Client: The target is an acyl carrier protein from Streptomyces: MSKVTDNLPDVDALGRAAAALVAEHLGLPEGEVRSARCLFDLPGFDSLAVIAVLEGLEERAGREVPAERIMPEAFESITSIAELFLPDRPAGPDVRQEDTV

The starting nanobody, numbered sequentially, is: QVQLVESGGGLVQTGGSLRLSCAASGRFFRLYGMGWFRQAPGKEREFVSSIEAFGGKTFYANSVKGRFTISRDNAKNTVYLQMNSLKAEDTAVYYCAATDYRNSDRVPAENYEYWGQGTQVTVSS

The predicted pose of the binder on its target:
């Protein structure tokens, strides 16, 4: 039986799904989404877009992302979004106040 | 999508202190900048204080600078307004509100998408 029976998330598949969801929501080519230095710089990537992408990925992955992992670092790239679904690694501590100044 | 519930209002004497809380629903609280507004009888709703999404810069109306402090606890989905040295002029209904993370400055009330029901603060002599 394949690695799927171990319930480990397929991060590469989640990354491809994330890129497609972001591109679909923003009306952008997937290549532009994958090449973005920071997703927050893409036009239209607002709170509702982030929520829609997360919920689409959760449906595909069969699990929810805990609220404490929802940190700005998690949404900087397609890779960081996909990594939200890995076990044992929260998005990071809540120290964002310095980063937003 | 976000429900906001204020608490902590009440009656307090001039010079006293009060701490308002605003509890938010859902897993996505961190994505919103939060603000406090107030409305006294017969007056328009006015900006009091705000704090950026995720935690960040804070902003204050001139009338409350040095007396009020806004803060947020993202783990508890809660924003606070600590009000010290209260004056009769602070009497109002205080509203908690949420706006998109891209709004990083003091923004007008019309930019806030979600609002609480308000909590009454009464400052008596």
């Amino acid at each position: 039986m394949s690695k799927v029976t171990d319930n480990l998330p397929d991060v590469d598949a989640l990354g491809r799904a994330a890129a497609a969801l972001v591109a679909e929501h923003l009306g952008l080519p997937e290549g532009e989404v994958r090449s973005a230095r920071c997703l927050f710089d893409l036009p239209g990537f607002d709170s509702l877009a982030v929520i829609a992408v997360l919920e689409g990925l959760e449906e595909r992955a069969g699990r929810e992302v805990p609220a404490e992992r929802i940190m700005p670092e998690a949404f900087e790239s397609i890779t960081s979004i996909a990594e939200l679904f890995l076990p044992d690694r929260p998005a990071g501590p809540d120290v964002r106040q310095e980063d937003t100044v | 999508q976000v429900q906001l519930v204020e608490s902590g209002g009440g009656l307090v004497q001039t010079g006293g202190s009060l701490r308002l809380s605003c509890a938010a629903s859902g897993r996505f609280f961190r994505l919103y900048g939060m603000g406090w507004f107030r409305q006294a009888p017969g007056k328009e709703r006015e900006f009091v204080s705000s704090i950026e999404a995720f935690g960040g810069k804070t902003f204050y109306a001139n009338s409350v600078k040095g007396r009020f402090t806004i803060s947020r606890d993202n783990a508890k989905n809660t924003v606070y307004l600590q009000m010290n040295s209260l004056k009769a002029e602070d009497t109002a209904v205080y509203y908690c509100a949420a706006t998109d993370y891209r709004n990083s400055d003091r923004v007008p009330a019309e930019n806030y998408e979600y609002w609480g029901q308000g909590t009454q603060v009464t400052v008596s002599s």

Consultant: All structures and binding effects discussed here are computed predictions rather than measurements.

Client: What does R27W/F54Y/Y114F do to the starting design?

Consultant: The binder's Arg27, in CDR1, forms salt bridges with target Glu58 and Glu64 and hydrogen-bonds to the Val65 backbone. Its Phe54, in CDR2, lies against target Met71, Pro72 and Arg96, while Tyr114 in CDR3 grazes Leu48. The variant is far less likely to bind, by the model, and has no reliable placement. Losing arginine's charge pairing may be responsible, but the three effects cannot be separated.

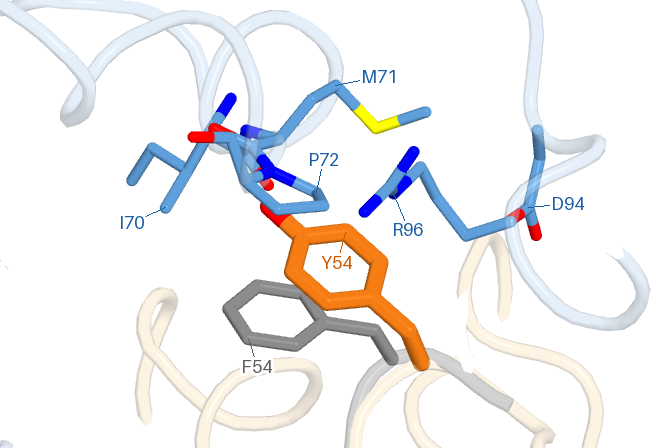
F54Y, overlaid on the earlier pose near target Met71, Pro72 and Arg96, with the old side chain gray, the new one orange and target residues blue. Each close-up shows one of several predicted models, with close polar atoms joined by dashes; some don't hold up in repeat predictions, and the text doesn't count them.

Client: And R27N/Y32Q/Y101L?

Consultant: Besides Arg27, this replaces the binder's Tyr32, which rests on target Ser47, and Tyr101 in CDR3, which contacts target Phe40, Asp46 and Ser47 and hydrogen-bonds to the Phe45 backbone. It is predicted to be strongly deleterious. No convincing complex emerges, perhaps because both loops lose contacts at once.

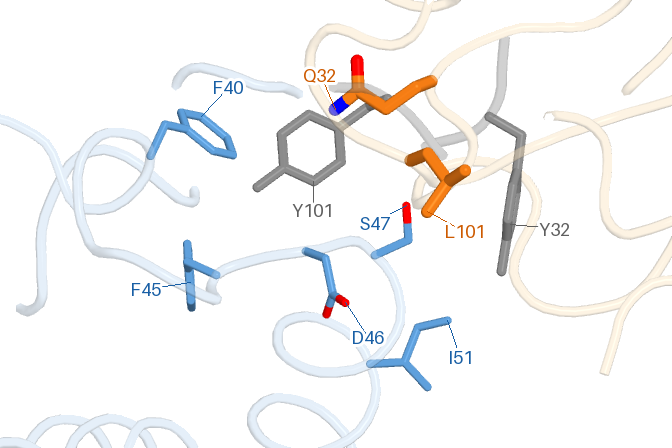
Y101L and Y32Q, overlaid on the earlier pose near target Phe40, Asp46 and Ser47.

Client: What about Y101M alone, giving up that tyrosine's ring and its bond to target Phe45?

Consultant: This is predicted to boost binding, and it becomes the baseline. Met101 keeps the contacts with target Phe40, Asp46 and Ser47, reaches Val50, and hydrogen-bonds to Ser47 through its backbone. A flexible, nonpolar chain probably fits this patch better than a rigid ring.

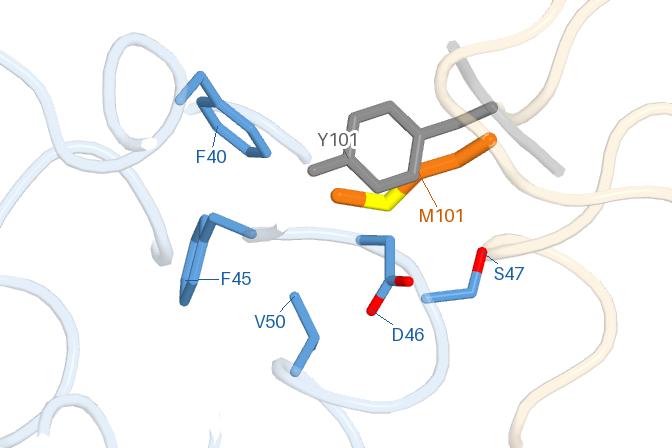
Y101M beside target Phe40, Asp46, Ser47 and Val50.

Client: Suppose M101S replaces that methionine, which spans target Phe40 and Val50.

Consultant: Predicted binding diminishes sharply. Ser101 only brushes target Asp46, and the binder's Tyr32 and Asp100 lose contacts too. Serine is presumably too short and polar to cover the patch.

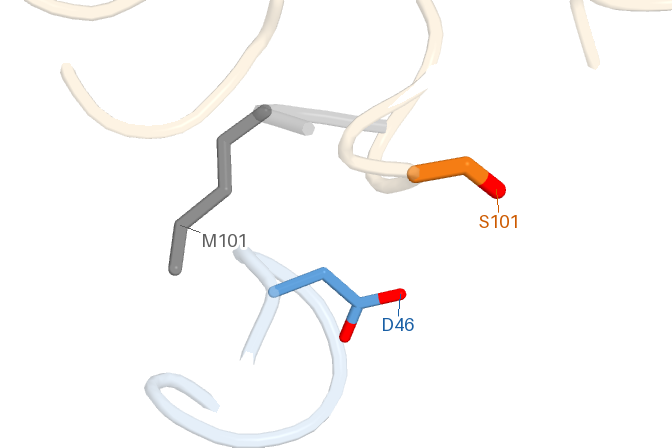
M101S near target Asp46, with the old binder overlaid on the new pose.

Client: Next door, what does R102G do?

Consultant: In the baseline, the binder's Arg102 lies against target Asp46 and hydrogen-bonds to the Leu42 backbone. The model makes the variant much less likely to bind. Gly102 has no lasting contact with the target, suggesting that a long side chain is needed to reach this loop.

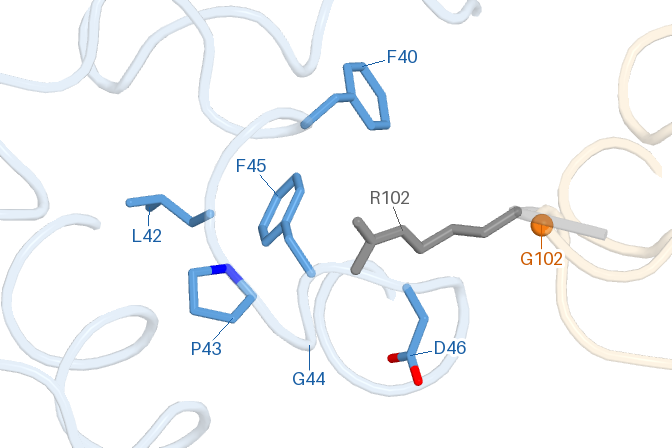
R102G beside target Leu42, Phe45 and Asp46.

Client: How does F28N fare in CDR1?

Consultant: The binder's Phe28 sits against target Ile51, Glu55 and Ile70. Asparagine is predicted to be highly deleterious, leaving the binding position uncertain. A small amide probably cannot cover the two isoleucines as a ring does.

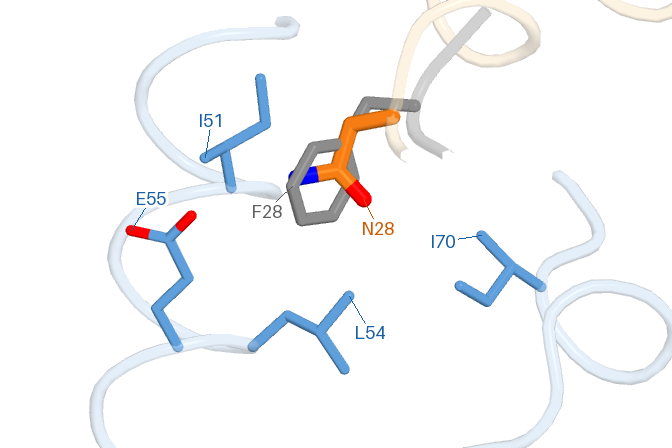
F28N near target Ile51, Glu55 and Ile70.

Client: What happens with Y32H?

Consultant: The binder's Tyr32 now touches target Ser47 and Ile51. Histidine there is predicted to diminish binding greatly, and the model settles on no dependable arrangement. The smaller, more polar ring may be a poor partner for Ile51.

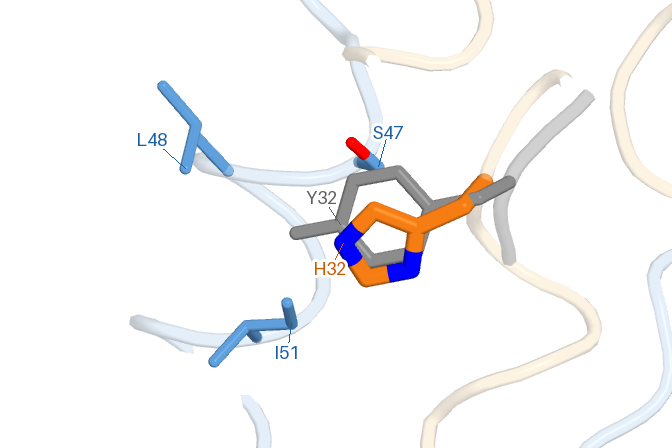
Y32H near target Ser47, Leu48 and Ile51.

Client: And R30N/L31Y/Y32V, three neighbors together?

Consultant: The binder's Arg30 contacts target Glu68 and hydrogen-bonds to the Ala67 backbone. Leu31 nestles among target Val50, Ile51 and Ile70, its backbone bonded to Ser47, which Tyr32 also touches. The set is far less likely to bind, by the model, with no trustworthy complex. Tyrosine might crowd leucine's space, though any of the three could be at fault.

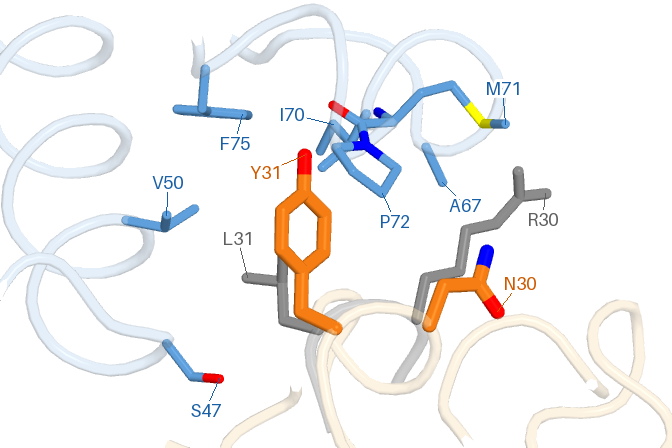
L31Y and R30N near target Val50, Ala67 and Ile70.

Client: What about R27W/R30H/D100F?

Consultant: This removes both CDR1 arginines, which face target Glu58, Glu64 and Glu68, and the binder's Asp100, which hydrogen-bonds to the side chain and backbone of target Ser47. A large loss of binding is predicted, and the nanobody finds no clear placement. Stripping so many polar interactions is a plausible cause.

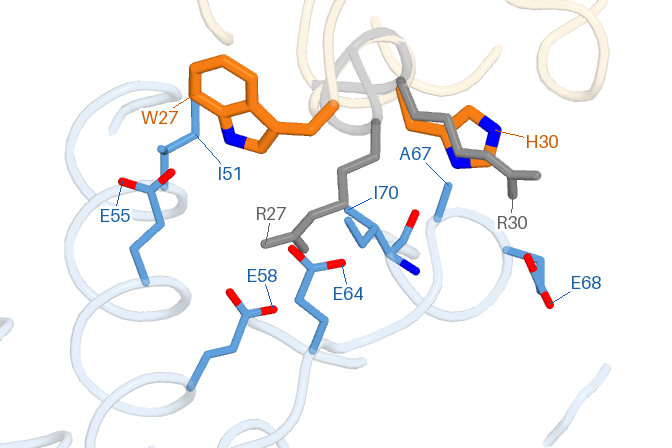
R27W and R30H, overlaid on the earlier pose near target Glu58, Glu64 and Glu68.

Client: The binder's Asp100 also sits close to a like charge, target Asp46. What does D100A do alone?

Consultant: It is predicted to be deleterious. Ala100 bonds to target Ser47 through its backbone and touches Leu48, but the binder's Met101 slips off target Phe40 and Asp46. The aspartate's hydrogen bonds seem to hold the loop in position, outweighing any repulsion.

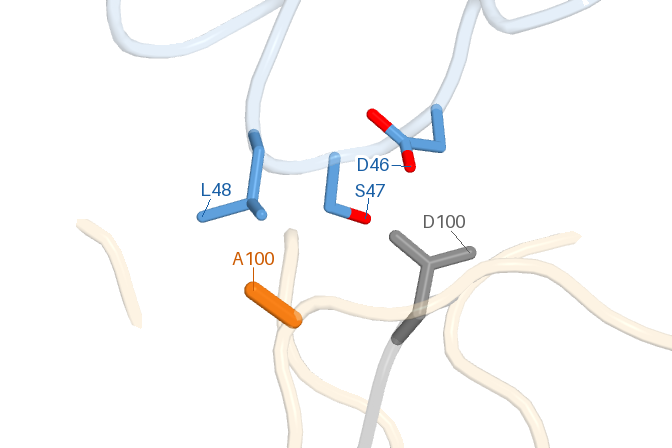
D100A beside target Asp46, Ser47 and Leu48.

Client: How about R30T/L31T/F54N?

Consultant: The binder's Arg30 meets target Ala67 and Glu68, Leu31 meets Val50, Ile51 and Ile70, and Phe54 meets Met71 and Pro72. Together, the substitutions are predicted to diminish binding severely. The pose is unresolved, possibly because these smaller, polar residues leave nonpolar target surface uncovered.

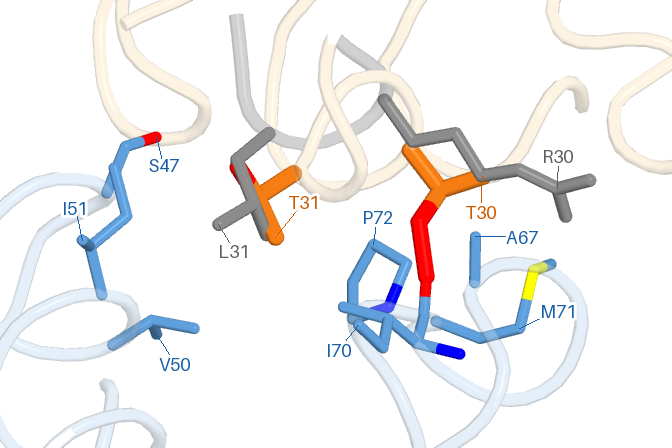
L31T and R30T near target Val50, Ile51, Ala67 and Ile70.

Client: F28Y adds a hydroxyl to the ring lying against target Ile51, Glu55 and Ile70. What follows?

Consultant: The variant is more likely to bind, by the model, so the baseline now carries Y101M/F28Y. Tyr28 keeps both isoleucine contacts and hydrogen-bonds to target Glu55. The binder's Arg30 and Leu31 also reach target Met71, as its Phe54 lets go. Tyrosine probably suits a spot where nonpolar surface borders an acid.

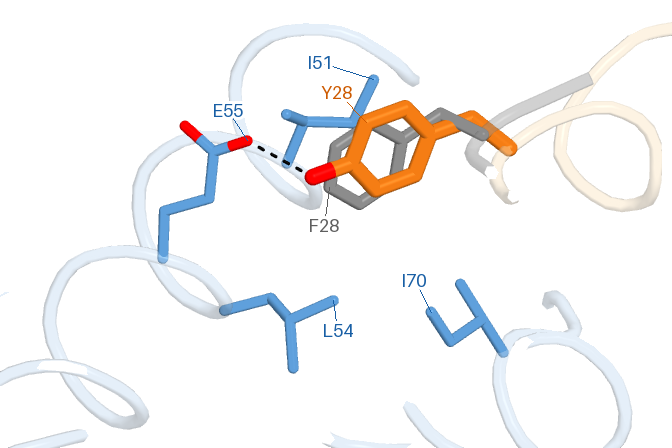
F28Y beside target Ile51, Glu55 and Ile70.

Client: And Y32F, taking the hydroxyl off the ring at target Ser47 and Ile51?

Consultant: On this baseline it is predicted to diminish binding. Phe32 touches the same residues, so its own contacts do not explain the result. The cost may be indirect: the binder's Tyr28 loses its bond to target Glu55, and Arg27 leaves Ala67 and Ile70.

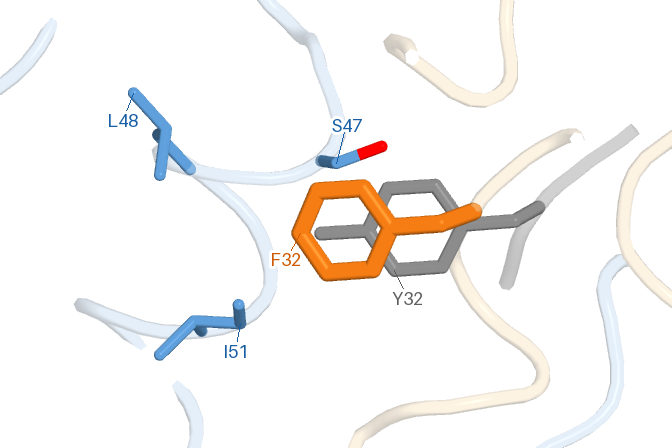
Y32F beside target Ser47, Leu48 and Ile51.

Client: What does R102K do?

Consultant: The binder's Arg102 currently rests against target Phe45 and Asp46. Lysine is predicted to be deleterious. It gains a salt bridge to Asp46 but loses Phe45, and CDR1 gives up contacts with target Ile70 and Met71. Charge alone appears insufficient, and arginine's broad, flat tip may matter.

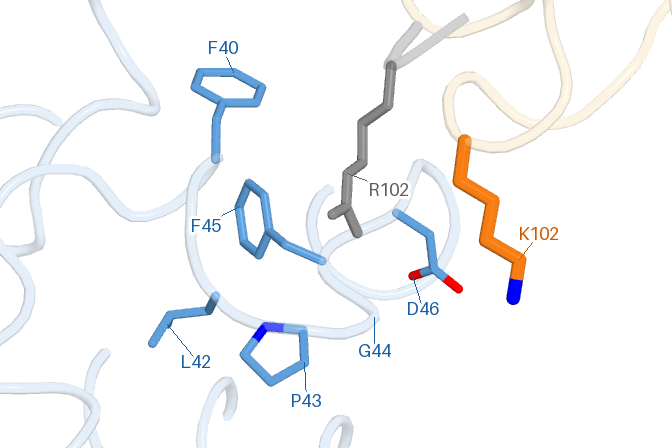
R102K beside target Phe45 and Asp46.

Client: And K57R/R102H/E113L?

Consultant: Of these binder residues, only Arg102 engages the target, at Phe45 and Asp46. Lys57 in CDR2 and Glu113 in CDR3 make no persistent contact. By the model, binding becomes much less likely. His102 retains only Asp46, while Arg57 and Leu113 stay clear of the target. Losing the arginine is the likeliest cause, given the single substitutions there.

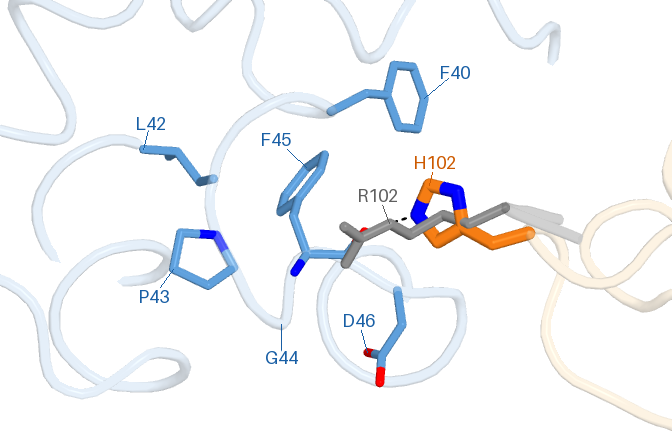
R102H beside target Phe45 and Asp46.

Client: What about R27V/R30L/R102L?

Consultant: These binder arginines meet the target's acids: Arg27 at Glu58 and Glu64, Arg30 at Glu68, and Arg102 at Asp46. The combination is predicted to be severely deleterious, without a credible docked structure. Removing three positive charges probably suits this acidic surface poorly.

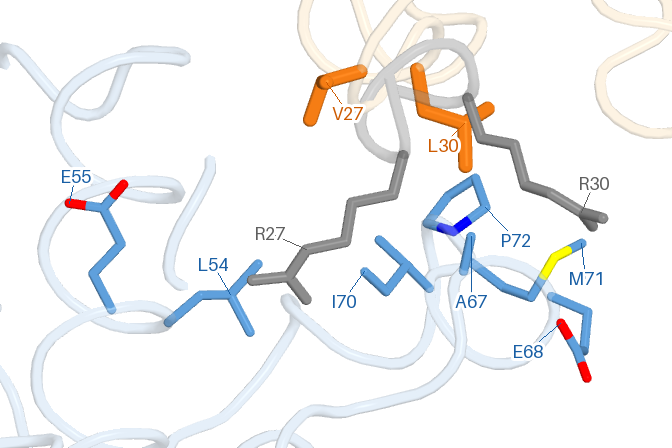
R27V and R30L near target Ala67, Glu68 and Ile70.

Client: How does Y28H/L31I/Y32K fare?

Consultant: The binder's Tyr28 and Tyr32 both touch target Ile51, while Leu31 now contacts Val50, Ile51, Ile70, Met71, Pro72 and Phe75. Predicted binding falls steeply, and no placement is dependable. The change likely disrupts this nonpolar cluster, though no substitution can be singled out.

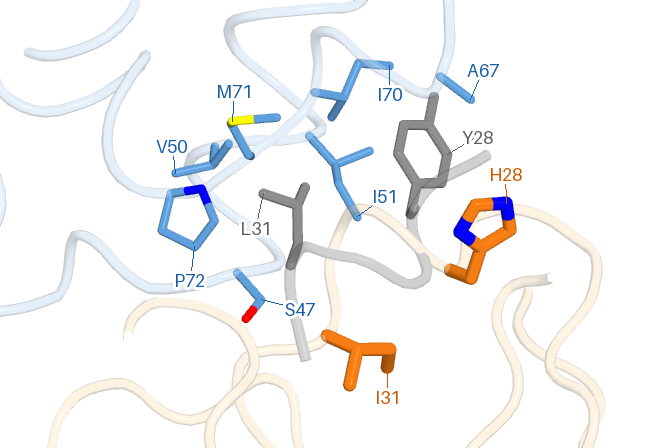
L31I and Y28H, overlaid on the earlier pose near target Val50, Ile51 and Ile70.

Client: And Y32E/F54L/Y114I?

Consultant: The binder's Tyr32 touches target Ser47 and Ile51, Phe54 touches Pro72 and Glu73, and Tyr114 skims Leu48. The model rates this variant less likely to bind. Leu54 contacts target Phe40 and Pro72, but Glu32 and Ile114 are disengaged, and Arg27 loses some contacts. An acid in place of the ring beside target Ile51 may be the main cost.

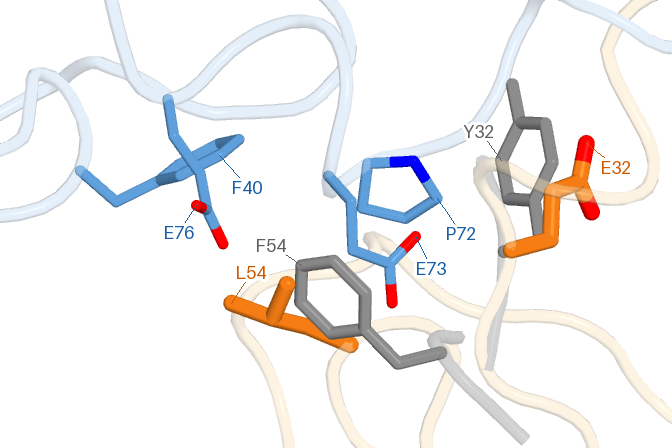
F54L and Y32E near target Phe40, Pro72 and Glu73, with the old binder overlaid on the new pose.

Client: What about Y32F/F54L/E113L?

Consultant: This again changes the binder's rings at target Ser47 and Ile51 and at Pro72 and Glu73, along with the unengaged Glu113. It is predicted to be beneficial and becomes the baseline. Phe32 keeps tyrosine's contacts, Leu54 holds target Pro72, Leu113 reaches Leu48, and the binder's Arg102 gains target Phe40. Added nonpolar contact and one less negative charge may help. Yet each substitution also appears in a variant that fares worse, Y32F by itself, so the credit belongs to the combination.

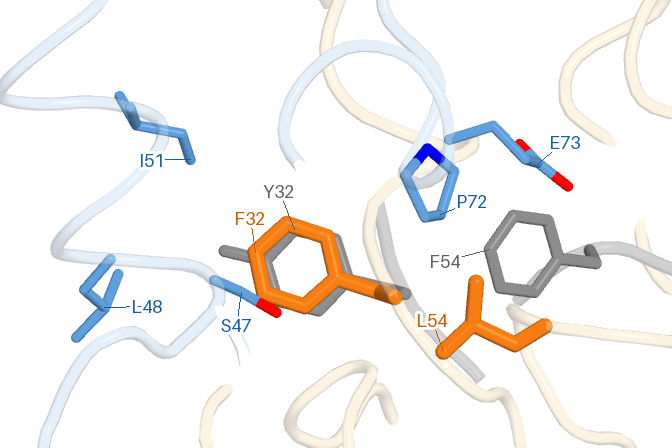
Y32F and F54L beside target Ser47, Ile51 and Pro72.

Client: Which design is best overall?

Consultant: That one, carrying F28Y/Y32F/F54L/Y101M/E113L. By the model, it is far more likely to bind than the starting design, and its interface is confidently predicted.

Its sequence is: QVQLVESGGGLVQTGGSLRLSCAASGRYFRLFGMGWFRQAPGKEREFVSSIEALGGKTFYANSVKGRFTISRDNAKNTVYLQMNSLKAEDTAVYYCAATDMRNSDRVPAENYLYWGQGTQVTVSS

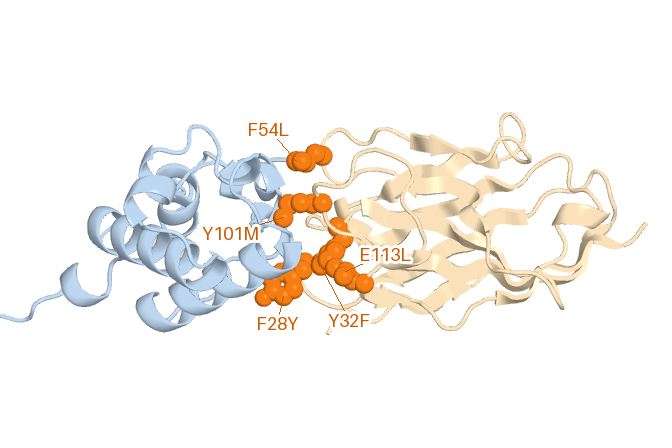
The whole final complex, with the target pale blue, the binder pale orange and side chains that differ from the start as orange spheres.

Client: So what does this target want from a binder?

Consultant: The predictions favor nonpolar cover for target Val50, Ile51, Ile70 and Pro72, bordered by polar partners. In CDR1, that means tyrosine at 28, which also bonds to target Glu55, leucine at 31 and a six-membered aromatic ring at 32. Arg27 and Arg30 face the target's glutamates. The case for those two and Leu31 rests on contacts and combined substitutions only.

In CDR3, they favor aspartate at 100 for hydrogen bonds to target Ser47, flexible methionine at 101 for Phe40 and Val50, and arginine at 102 for the loop from Leu42 to Asp46. Leucines at binder positions 54 and 113 are favored only together with Phe32.

They argue against small or strongly polar residues in the nonpolar cluster, and against removing the interface arginines. Even conservative swaps, such as lysine at 102 or phenylalanine alone at 32, can diminish predicted binding.